# A three-helix minibinder on a TniQ family protein

Target, a TniQ family protein from Streptomyces (possibly one domain of it): MFRVRPLPGETTASYAQRLADAYRLTLPQLLDSAGITLHGHGTLPATELHLSPAARRRLAALAGISFPHLTRALPRLAPNDDAHDIAATAGWKRLQADLQPVRACTLCTRHRSHGATGTAWNHRPPHRLVCPRHHQAAPDPRL

Binder, the 69-residue starting design and first parent sequence: MSMKEYFKFYKGVSLPVVIHFINVADFLIREFKEAKKKGEPGAKAELKFWRKRKKKFLKLKKKVEKEEQ

Computed backbone of the complex, before any changes:
Amino acid sequence: MFRVRPLPGETTASYAQRLADAYRLTLPQLLDSAGITLHGHGTLPATELHLSPAARRRLAALAGISFPHLTRALPRLAPNDDAHDIAATAGWKRLQADLQPVRACTLCTRHRSHGATGTAWNHRPPHRLVCPRHHQAAPDPRL
Amino acid sequence: MSMKEYFKFYKGVSLPVVIHFINVADFLIREFKEAKKKGEPGAKAELKFWRKRKKKFLKLKKKVEKEEQ
Repeated sequence: MFRVRPLPGETTASYAQRLADAYRLTLPQLLDSAGITLHGHGTLPATELHLSPAARRRLAALAGISFPHLTRALPRLAPNDDAHDIAATAGWKRLQADLQPVRACTLCTRHRSHGATGTAWNHRPPHRLVCPRHHQAAPDPRL
Repeated sequence: MSMKEYFKFYKGVSLPVVIHFINVADFLIREFKEAKKKGEPGAKAELKFWRKRKKKFLKLKKKVEKEEQ
């Protein structure tokens, strides 16, 4: 089982793409392997992936991460859910321009990806200018 | 999705990745069997889903094995 750990504050789309990359799959193939129906089209980092309640649980199961752990790390995976929606679906939501994600610390990303060179995207934290573990400035996603 | 469409959707997938899909499904089947015994809500539905998905992955495995001969 490949274990790809989410970064705190990582976008759901970023995490799902990194997990897909670890399995050498496209994102649609990864989501289908977990039984999640993907609607629409999105691009990183400008769009976020919103999962139905059933899809969130299946993503956690596929990733081998406890559901509470995944929910704490991925802010848009919050569990305040309509329990009536039993279908496992995912959809793309555009993020507002002033809320665009930032590229995460590359060393933190590499550590949580077992040395993979992929890019992770975090929701913008307004007070954080330096990675607290590696003392590197967070890259500006517009550059 | 028919099995023919399913094979096309996963065209080019490697045998090790398909074996990984099966191993994940087997692990989850074991976990949801235990959850069902404890009466956890939704465990029965998840068990049914992963058993069905495992059957599809086993067919995909045989298809990939034939293509690698």

## The site and the three helices

The site on the target was built mostly from helices. Y23, P28, Q29, D32, S33, A34, R58, A61 and L62 were helical, while M1, L25, G35 and I86 sat in loops. It therefore mixed greasy surface (L25, A61, L62), one acidic side chain (D32) and one basic one (R58).

The binder met this surface with three helices. In helix 1, F9 and Y10 lay over Q29 and D32. In helix 2, H20, F21, V24, F27 and L28 faced M1, Y23, L25, S33, A61 and L62. In helix 3, E46 formed a salt bridge with R58, R53 formed one with D32, and F49, W50 and F57 covered the stretch from S33 to G35 along with part of R58.

Every structure here, and every gain, loss or tie, is a computational estimate and not a laboratory measurement. Each mutant was compared with the parent sequence, meaning the best design up to that point.

## Helix 3 at R58, and the aromatics of helices 1 and 2

The first mutant was E46->F, in helix 3. It was predicted to bind far worse, so the parent sequence stayed as it was. E46 had paired its negative charge with the positive charge of the target's R58. F46 turned instead to A83, H84, D85 and I86, and V24 nearby exchanged L62 for A61. Phenylalanine carries no charge, so the new packing probably did not repay the lost salt bridge.

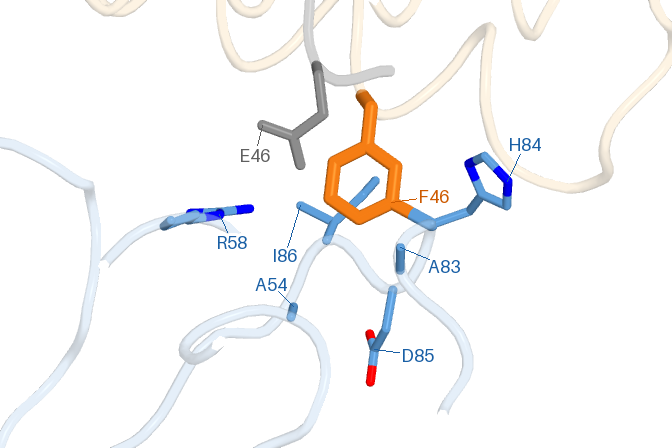
E46->F in close-up, with the old side chain in gray, the new one in orange and target residues, including R58, H84 and I86, in blue. Throughout, dashed lines are the polar contacts of just the one model drawn; a bond that most other predictions lack is treated as absent in the text.

The next mutant, F9->L, changed helix 1. It came out behind in the prediction, and the parent sequence was kept. F9 had packed on P28, Q29 and D32 of the target, while its backbone hydrogen-bonded to Q29. L9 kept the backbone bond and the packing on Q29 and D32 but lost P28. H20 and F21 each picked up a contact with L62, which did not rescue the design. A likely reason is that leucine is smaller than phenylalanine and has no aromatic ring.

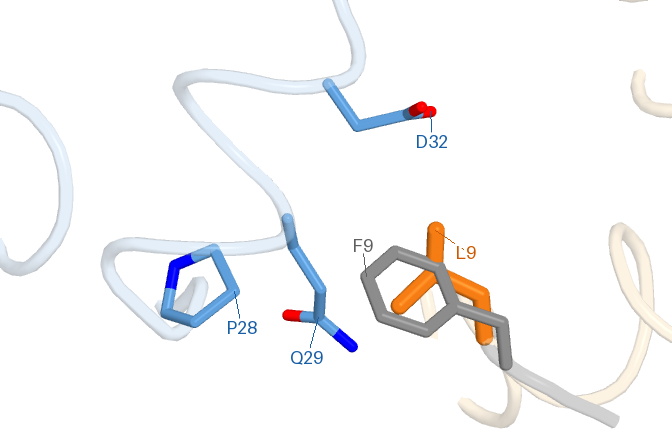
F9->L beside the target's P28, Q29 and D32.

In helix 2, the mutation F21->D followed. This mutant was predicted to destabilize the complex by a large margin, and it was set aside. F21 had packed on the target's L25 and S33. The model could not place D21 with confidence, so there are no new contacts to read. The chemistry still suggests a cause: aspartate puts a negative charge where an aromatic ring had rested against greasy L25.

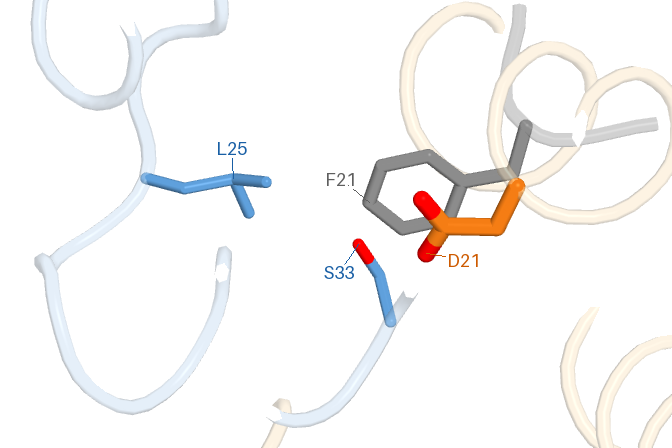
F21->D beside the target's L25 and S33.

## The ends of helices 1 and 3, and Y10

The next mutant joined two mutations, Y6->F in helix 1 and F57->W in helix 3. It ranked better than its parent in the prediction and became the new parent sequence, so F6 and W57 are present in what follows. Y6 had only grazed the target's D32, and F6 made no lasting contact. W57 packed on S33, just as F57 had. Elsewhere, F21 gained L62 and the R53 side chain gained a hydrogen bond to the backbone of S33, while Y10 no longer packed on D32 but kept its hydrogen bond to it. Tryptophan's larger ring may have helped, but the two mutations were never tested apart, so neither can claim the gain.

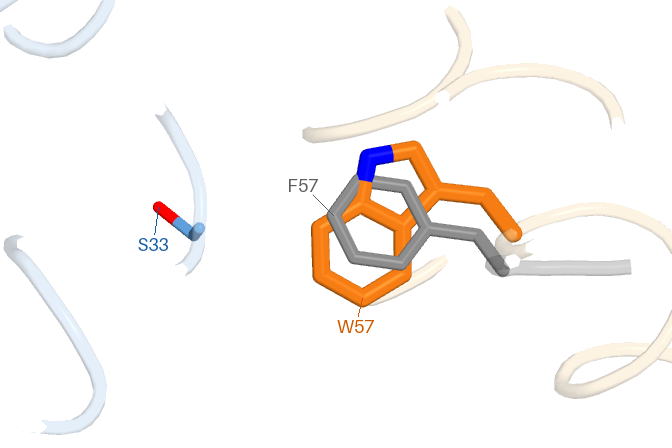
F57->W beside the target's S33.

Y10->V was tried next, in helix 1. It was a far poorer predicted binder, and the parent sequence did not change. The Y10 side chain had hydrogen-bonded to the backbone of Q29 and S33 and to D32, and had also packed on Q29. V10 held none of this. The binder shifted on the target: F9 lost D32 and F49 lost A34, while F27 reached A61, L28 swapped A61 for R58, and E31 formed a salt bridge with R57. Valine is small and has no polar group in its side chain, which probably explains why this polar patch was left unserved.

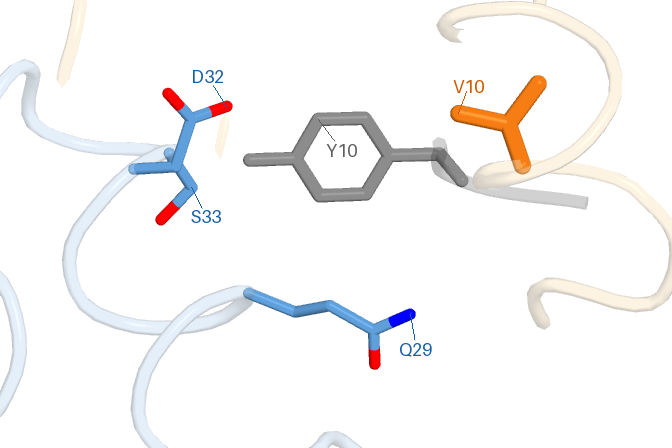
Y10->V beside the target's Q29, D32 and S33.

The next mutant combined F9->I in helix 1 with F21->P in helix 2. It was predicted to bind far worse and was dropped. I9 kept its backbone hydrogen bond to Q29 but lost the packing on Q29 and D32. F21 had by now packed on Y23, L25, S33 and L62, and P21 only skimmed S33. V17 gained L25, and R53 lost its bond to the backbone of S33. Both replacements are smaller and lack an aromatic ring, a plausible shared cause, though the pair does not show which mutation did more harm.

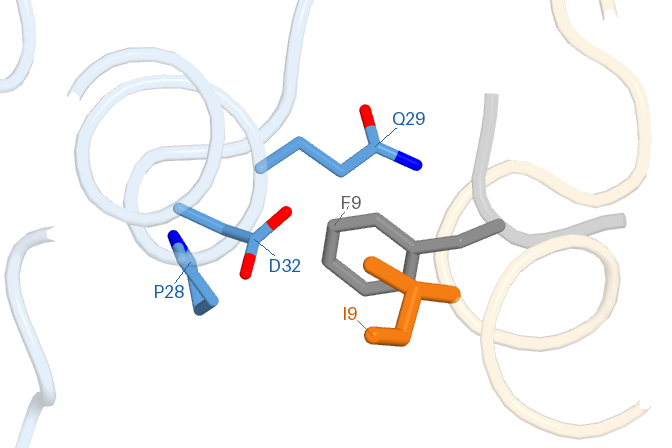
F9->I beside the target's P28, Q29 and D32.

## Around D32, from helix 3 to helix 1

R53->M, in helix 3, came next. The mutant ranked worse in the prediction, and the parent sequence remained. The R53 side chain had formed a salt bridge with D32 and hydrogen bonds to the backbone of D32 and S33. M53 made only slight contact with those two residues. Methionine has neither a charge nor a hydrogen-bonding group to offer acidic D32, which probably accounts for the loss.

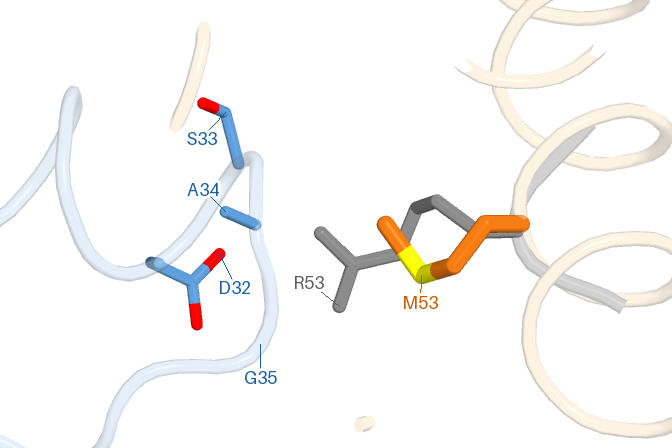
R53->M beside the target's D32, S33, A34 and G35.

F9->W returned to helix 1. This mutant was predicted to bind about as well as its parent, so the parent sequence was retained. W9 kept the backbone hydrogen bond to Q29 and the packing on Q29, and it exchanged D32 for P28. Tryptophan is also a large aromatic, which may be why it could stand in for phenylalanine here.

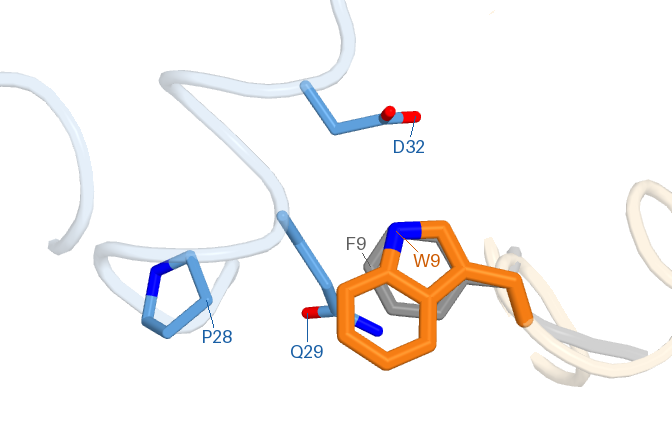
F9->W beside the target's P28, Q29 and D32.

Y10->D in helix 1 and W50->L in helix 3 were then made together. The double mutant came out far behind in the prediction and went no further. Y10 had held its hydrogen bonds to Q29, S33 and D32, and W50 had packed on A34 and R58. Neither new side chain could be placed with confidence. D10 would bring a negative charge close to the target's own D32, and repulsion between them is a reasonable suspicion. The share owed to L50 cannot be separated.

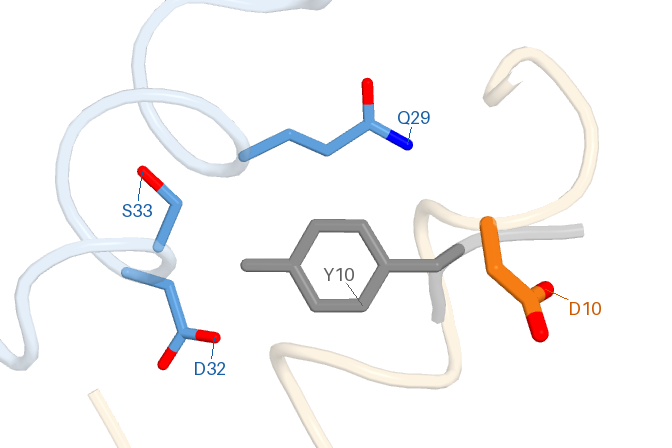
Y10->D, laid onto the earlier design's pose, beside the target's Q29, D32 and S33.

The following mutant paired F9->K in helix 1 with H20->M in helix 2. It was predicted to bind worse, and the parent sequence held. K9 kept the backbone bond to Q29 and formed a salt bridge with D32, but it no longer packed on Q29. H20 had hydrogen-bonded to Y23 and to the backbone of L62. M20 packed on M1, Y23 and L62 without those bonds. The binder also shifted: Y10 lost its bonds to the backbone of Q29 and S33, and F21 lost L62, while V17, V24 and F27 gained L25, A34 and A61 respectively. One reading is that the new salt bridge could not offset the polar contacts lost, but the two mutations cannot be told apart.

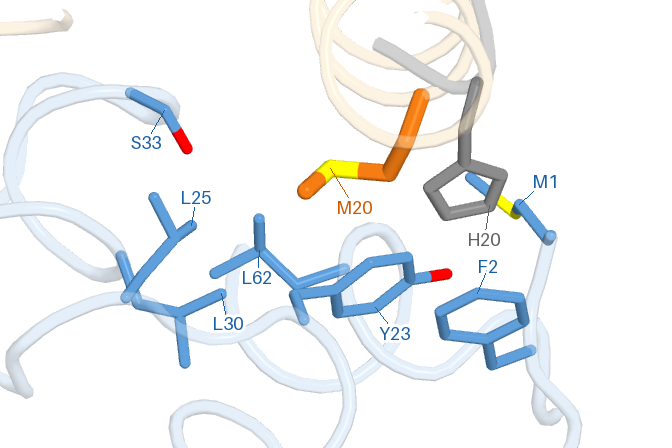
H20->M beside target residues including M1, Y23 and L62.

## The middle of helix 2 and its neighbors

F21->Y and V24->F, both in helix 2, were tried as a pair. The mutant was predicted to destabilize the complex strongly, and the parent sequence stayed. Y21 still packed on Y23, L25 and S33 but lost L62. F24 kept A61 and added L62. R53 lost its bond to the backbone of S33. These modest changes do not explain so large a drop, and the pair leaves open which mutation was responsible.

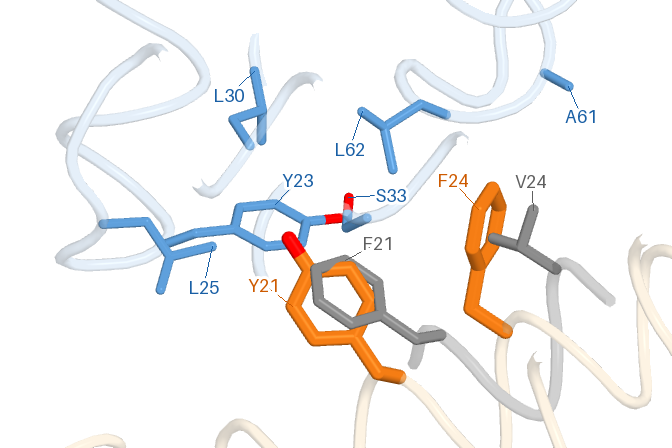
F21->Y and V24->F beside target residues including Y23, L25, A61 and L62.

Next, Y10->K in helix 1 was combined with F21->L in helix 2. This mutant ranked worse in the prediction and was not kept. K10 had no lasting contact with the target, so the hydrogen bonds of Y10 were gone. L21 held only Y23, where F21 had also covered L25, S33 and L62. The binder shifted, F9 lost D32, and R53 lost its salt bridge with D32. Both mutations removed an aromatic ring, which may be the common fault, though their shares are unknown.

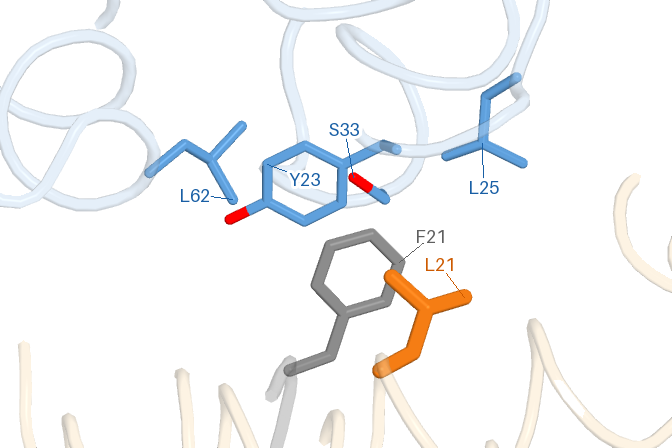
F21->L beside the target's Y23, L25, S33 and L62.

V17->D in helix 2 and E46->Q in helix 3 formed the next mutant. It was a far poorer predicted binder, and the parent sequence was unchanged. V17 had packed on the target's Y23, and E46 had kept its salt bridge with R58. The model gave no reliable placement for D17 or Q46. Both mutations altered charge, adding one beside Y23 and removing one opposite R58, and either could have hurt.

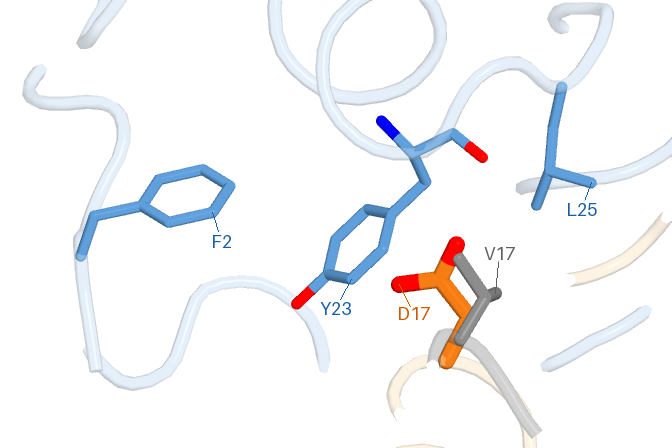
V17->D beside the target's F2, Y23 and L25.

## Y10, R53 and position 50

Y10->W was the next mutation in helix 1. The mutant was predicted to bind about equally well, so the parent sequence was left in place. W10 gave up the bonds to the backbone of Q29 and S33 but kept a hydrogen bond to D32, and it packed on L25, Q29, D32 and S33. F9 lost its backbone bond to Q29, and F21 lost L62. The large, aromatic side chain of tryptophan, which still has a polar group, probably balanced these losses.

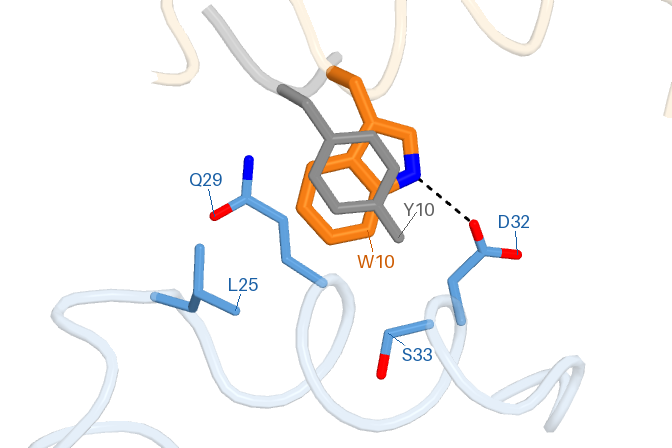
Y10->W beside the target's L25, Q29, D32 and S33.

V24->T in helix 2 and R53->Y in helix 3 came together. In the prediction the mutant was level with its parent, which was kept. T24 packed on A61, as V24 had, and also on L62. Y53 gave up the salt bridge but hydrogen-bonded to D32 and to its backbone, and it packed on S33. Y10 gained packing on S33, and F49 lost A34. Tyrosine is uncharged but polar, so it could perhaps still satisfy D32.

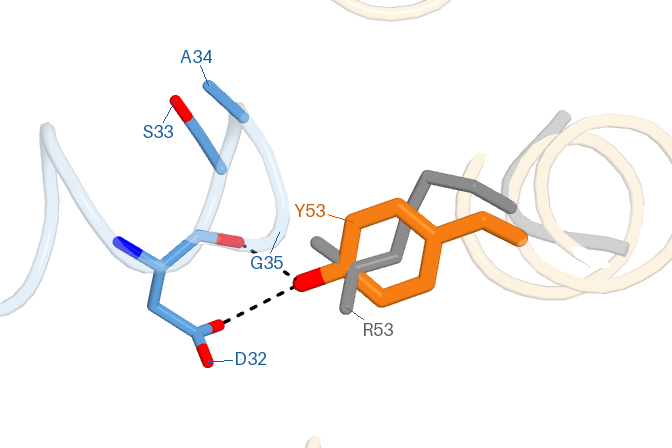
R53->Y beside the target's D32, S33, A34 and G35.

W50->F, in helix 3, followed. This mutant was predicted to bind better and became the new parent sequence, now carrying F50 as well as F6 and W57. F50 packed on A34 and R58, exactly the residues W50 had touched. Around it, F27 gained A61 and L28 gained R58, while F49 lost A34 and R58, and R53 lost its bond to the backbone of S33. The contacts do not clearly account for the gain. The smaller ring may simply have suited the space better.

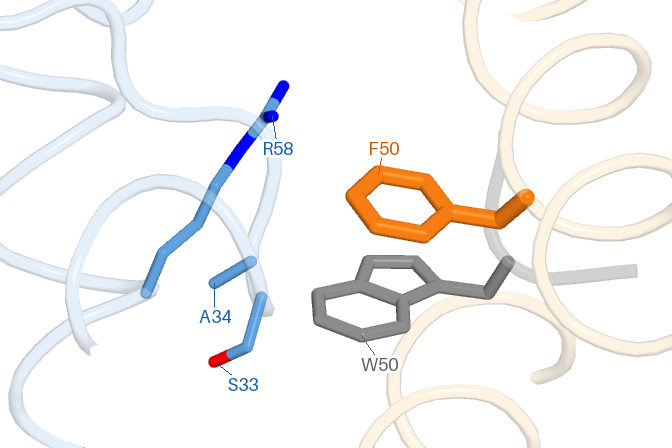
W50->F beside the target's S33, A34 and R58.

## Positions 10, 57 and 53

Y10->K in helix 1 and W57->H in helix 3 were next combined. The mutant was predicted to bind far worse, and the parent sequence stood. K10 made only fleeting contact with R24, L25 and Q29, and H57 lost the packing on S33. The binder shifted, F21 gained Y23, and F9 lost its backbone bond to Q29 along with its packing on Q29 and D32. Lysine lacks the aromatic ring of tyrosine, a likely part of the problem, but the effect of H57 cannot be isolated.

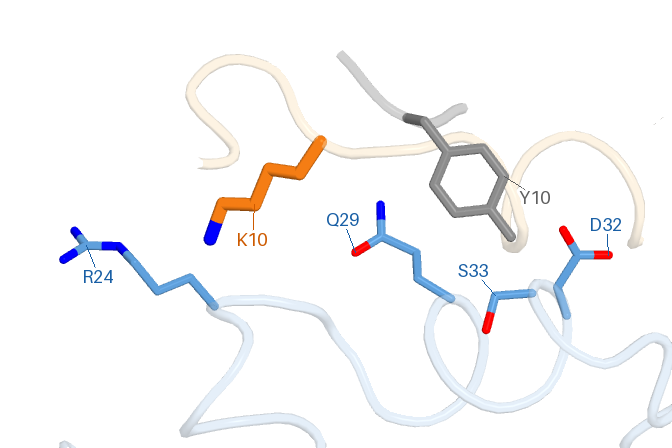
Y10->K beside the target's R24, Q29, D32 and S33.

R53->A, in helix 3, was the last mutation. It ranked worse in the prediction, and the parent sequence was kept. R53 had held D32 through a salt bridge and a hydrogen bond to its backbone. A53 reached nothing, and L28 lost R58. Alanine is small and nonpolar, so D32 was probably left without a partner.

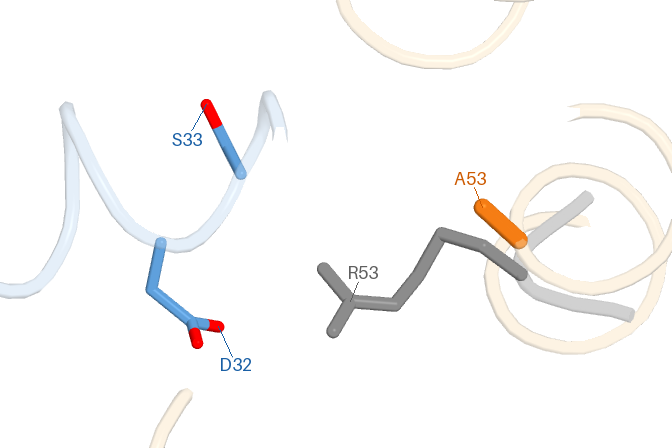
R53->A beside the target's D32 and S33.

## The final design

The best design was therefore the starting one with Y6->F, F57->W and W50->F. It was predicted to bind far better than the start, and its modelled interface was a confident one.

Final design: MSMKEFFKFYKGVSLPVVIHFINVADFLIREFKEAKKKGEPGAKAELKFFRKRKKKWLKLKKKVEKEEQ

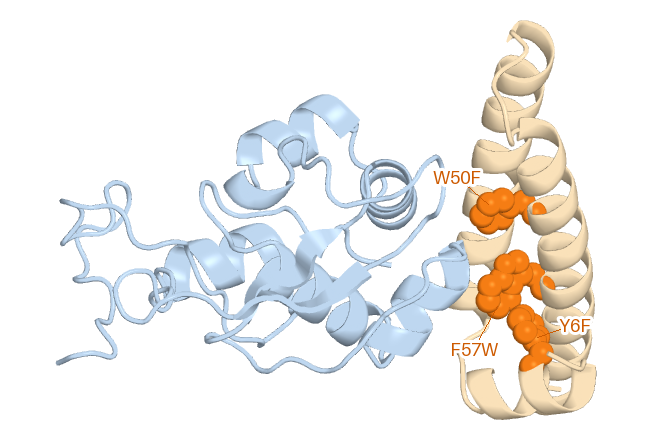
The whole final complex, with the target in pale blue, the binder in pale orange and the side chains that differ from the start as orange spheres.

## What this target wants from a binder

The predictions favor a large aromatic at position 9, over Q29: phenylalanine and tryptophan were level, and leucine alone was worse. Isoleucine and lysine also came out behind, though each had a companion mutation. Position 10 favors an aromatic that can hydrogen-bond to D32. Tyrosine and tryptophan were level, valine alone was far worse, and lysine and aspartate failed in company.

Position 53 needs a polar partner for D32. Arginine served well, and methionine and alanine each cost binding in the prediction. Tyrosine seemed tolerable, though it was tested only alongside V24->T. Position 46 favors a negative charge facing R58: phenylalanine alone was far worse, and glutamine did badly beside V17->D.

Position 21 favors phenylalanine against L25, S33 and L62. Aspartate there was clearly harmful, and tyrosine, leucine and proline all appeared in losing pairs. At position 50, phenylalanine was preferred to tryptophan over A34 and R58. Tryptophan at 57 arrived with Y6->F, so its own merit is unproven.

H20, V17 and V24 changed only in pairs, and F27, L28 and F49 were never changed, so their needs remain open. The clearest things to avoid are a negative charge at position 21, the loss of the aromatic at 9 or 10, and side chains that leave D32 or R58 without a polar or charged partner.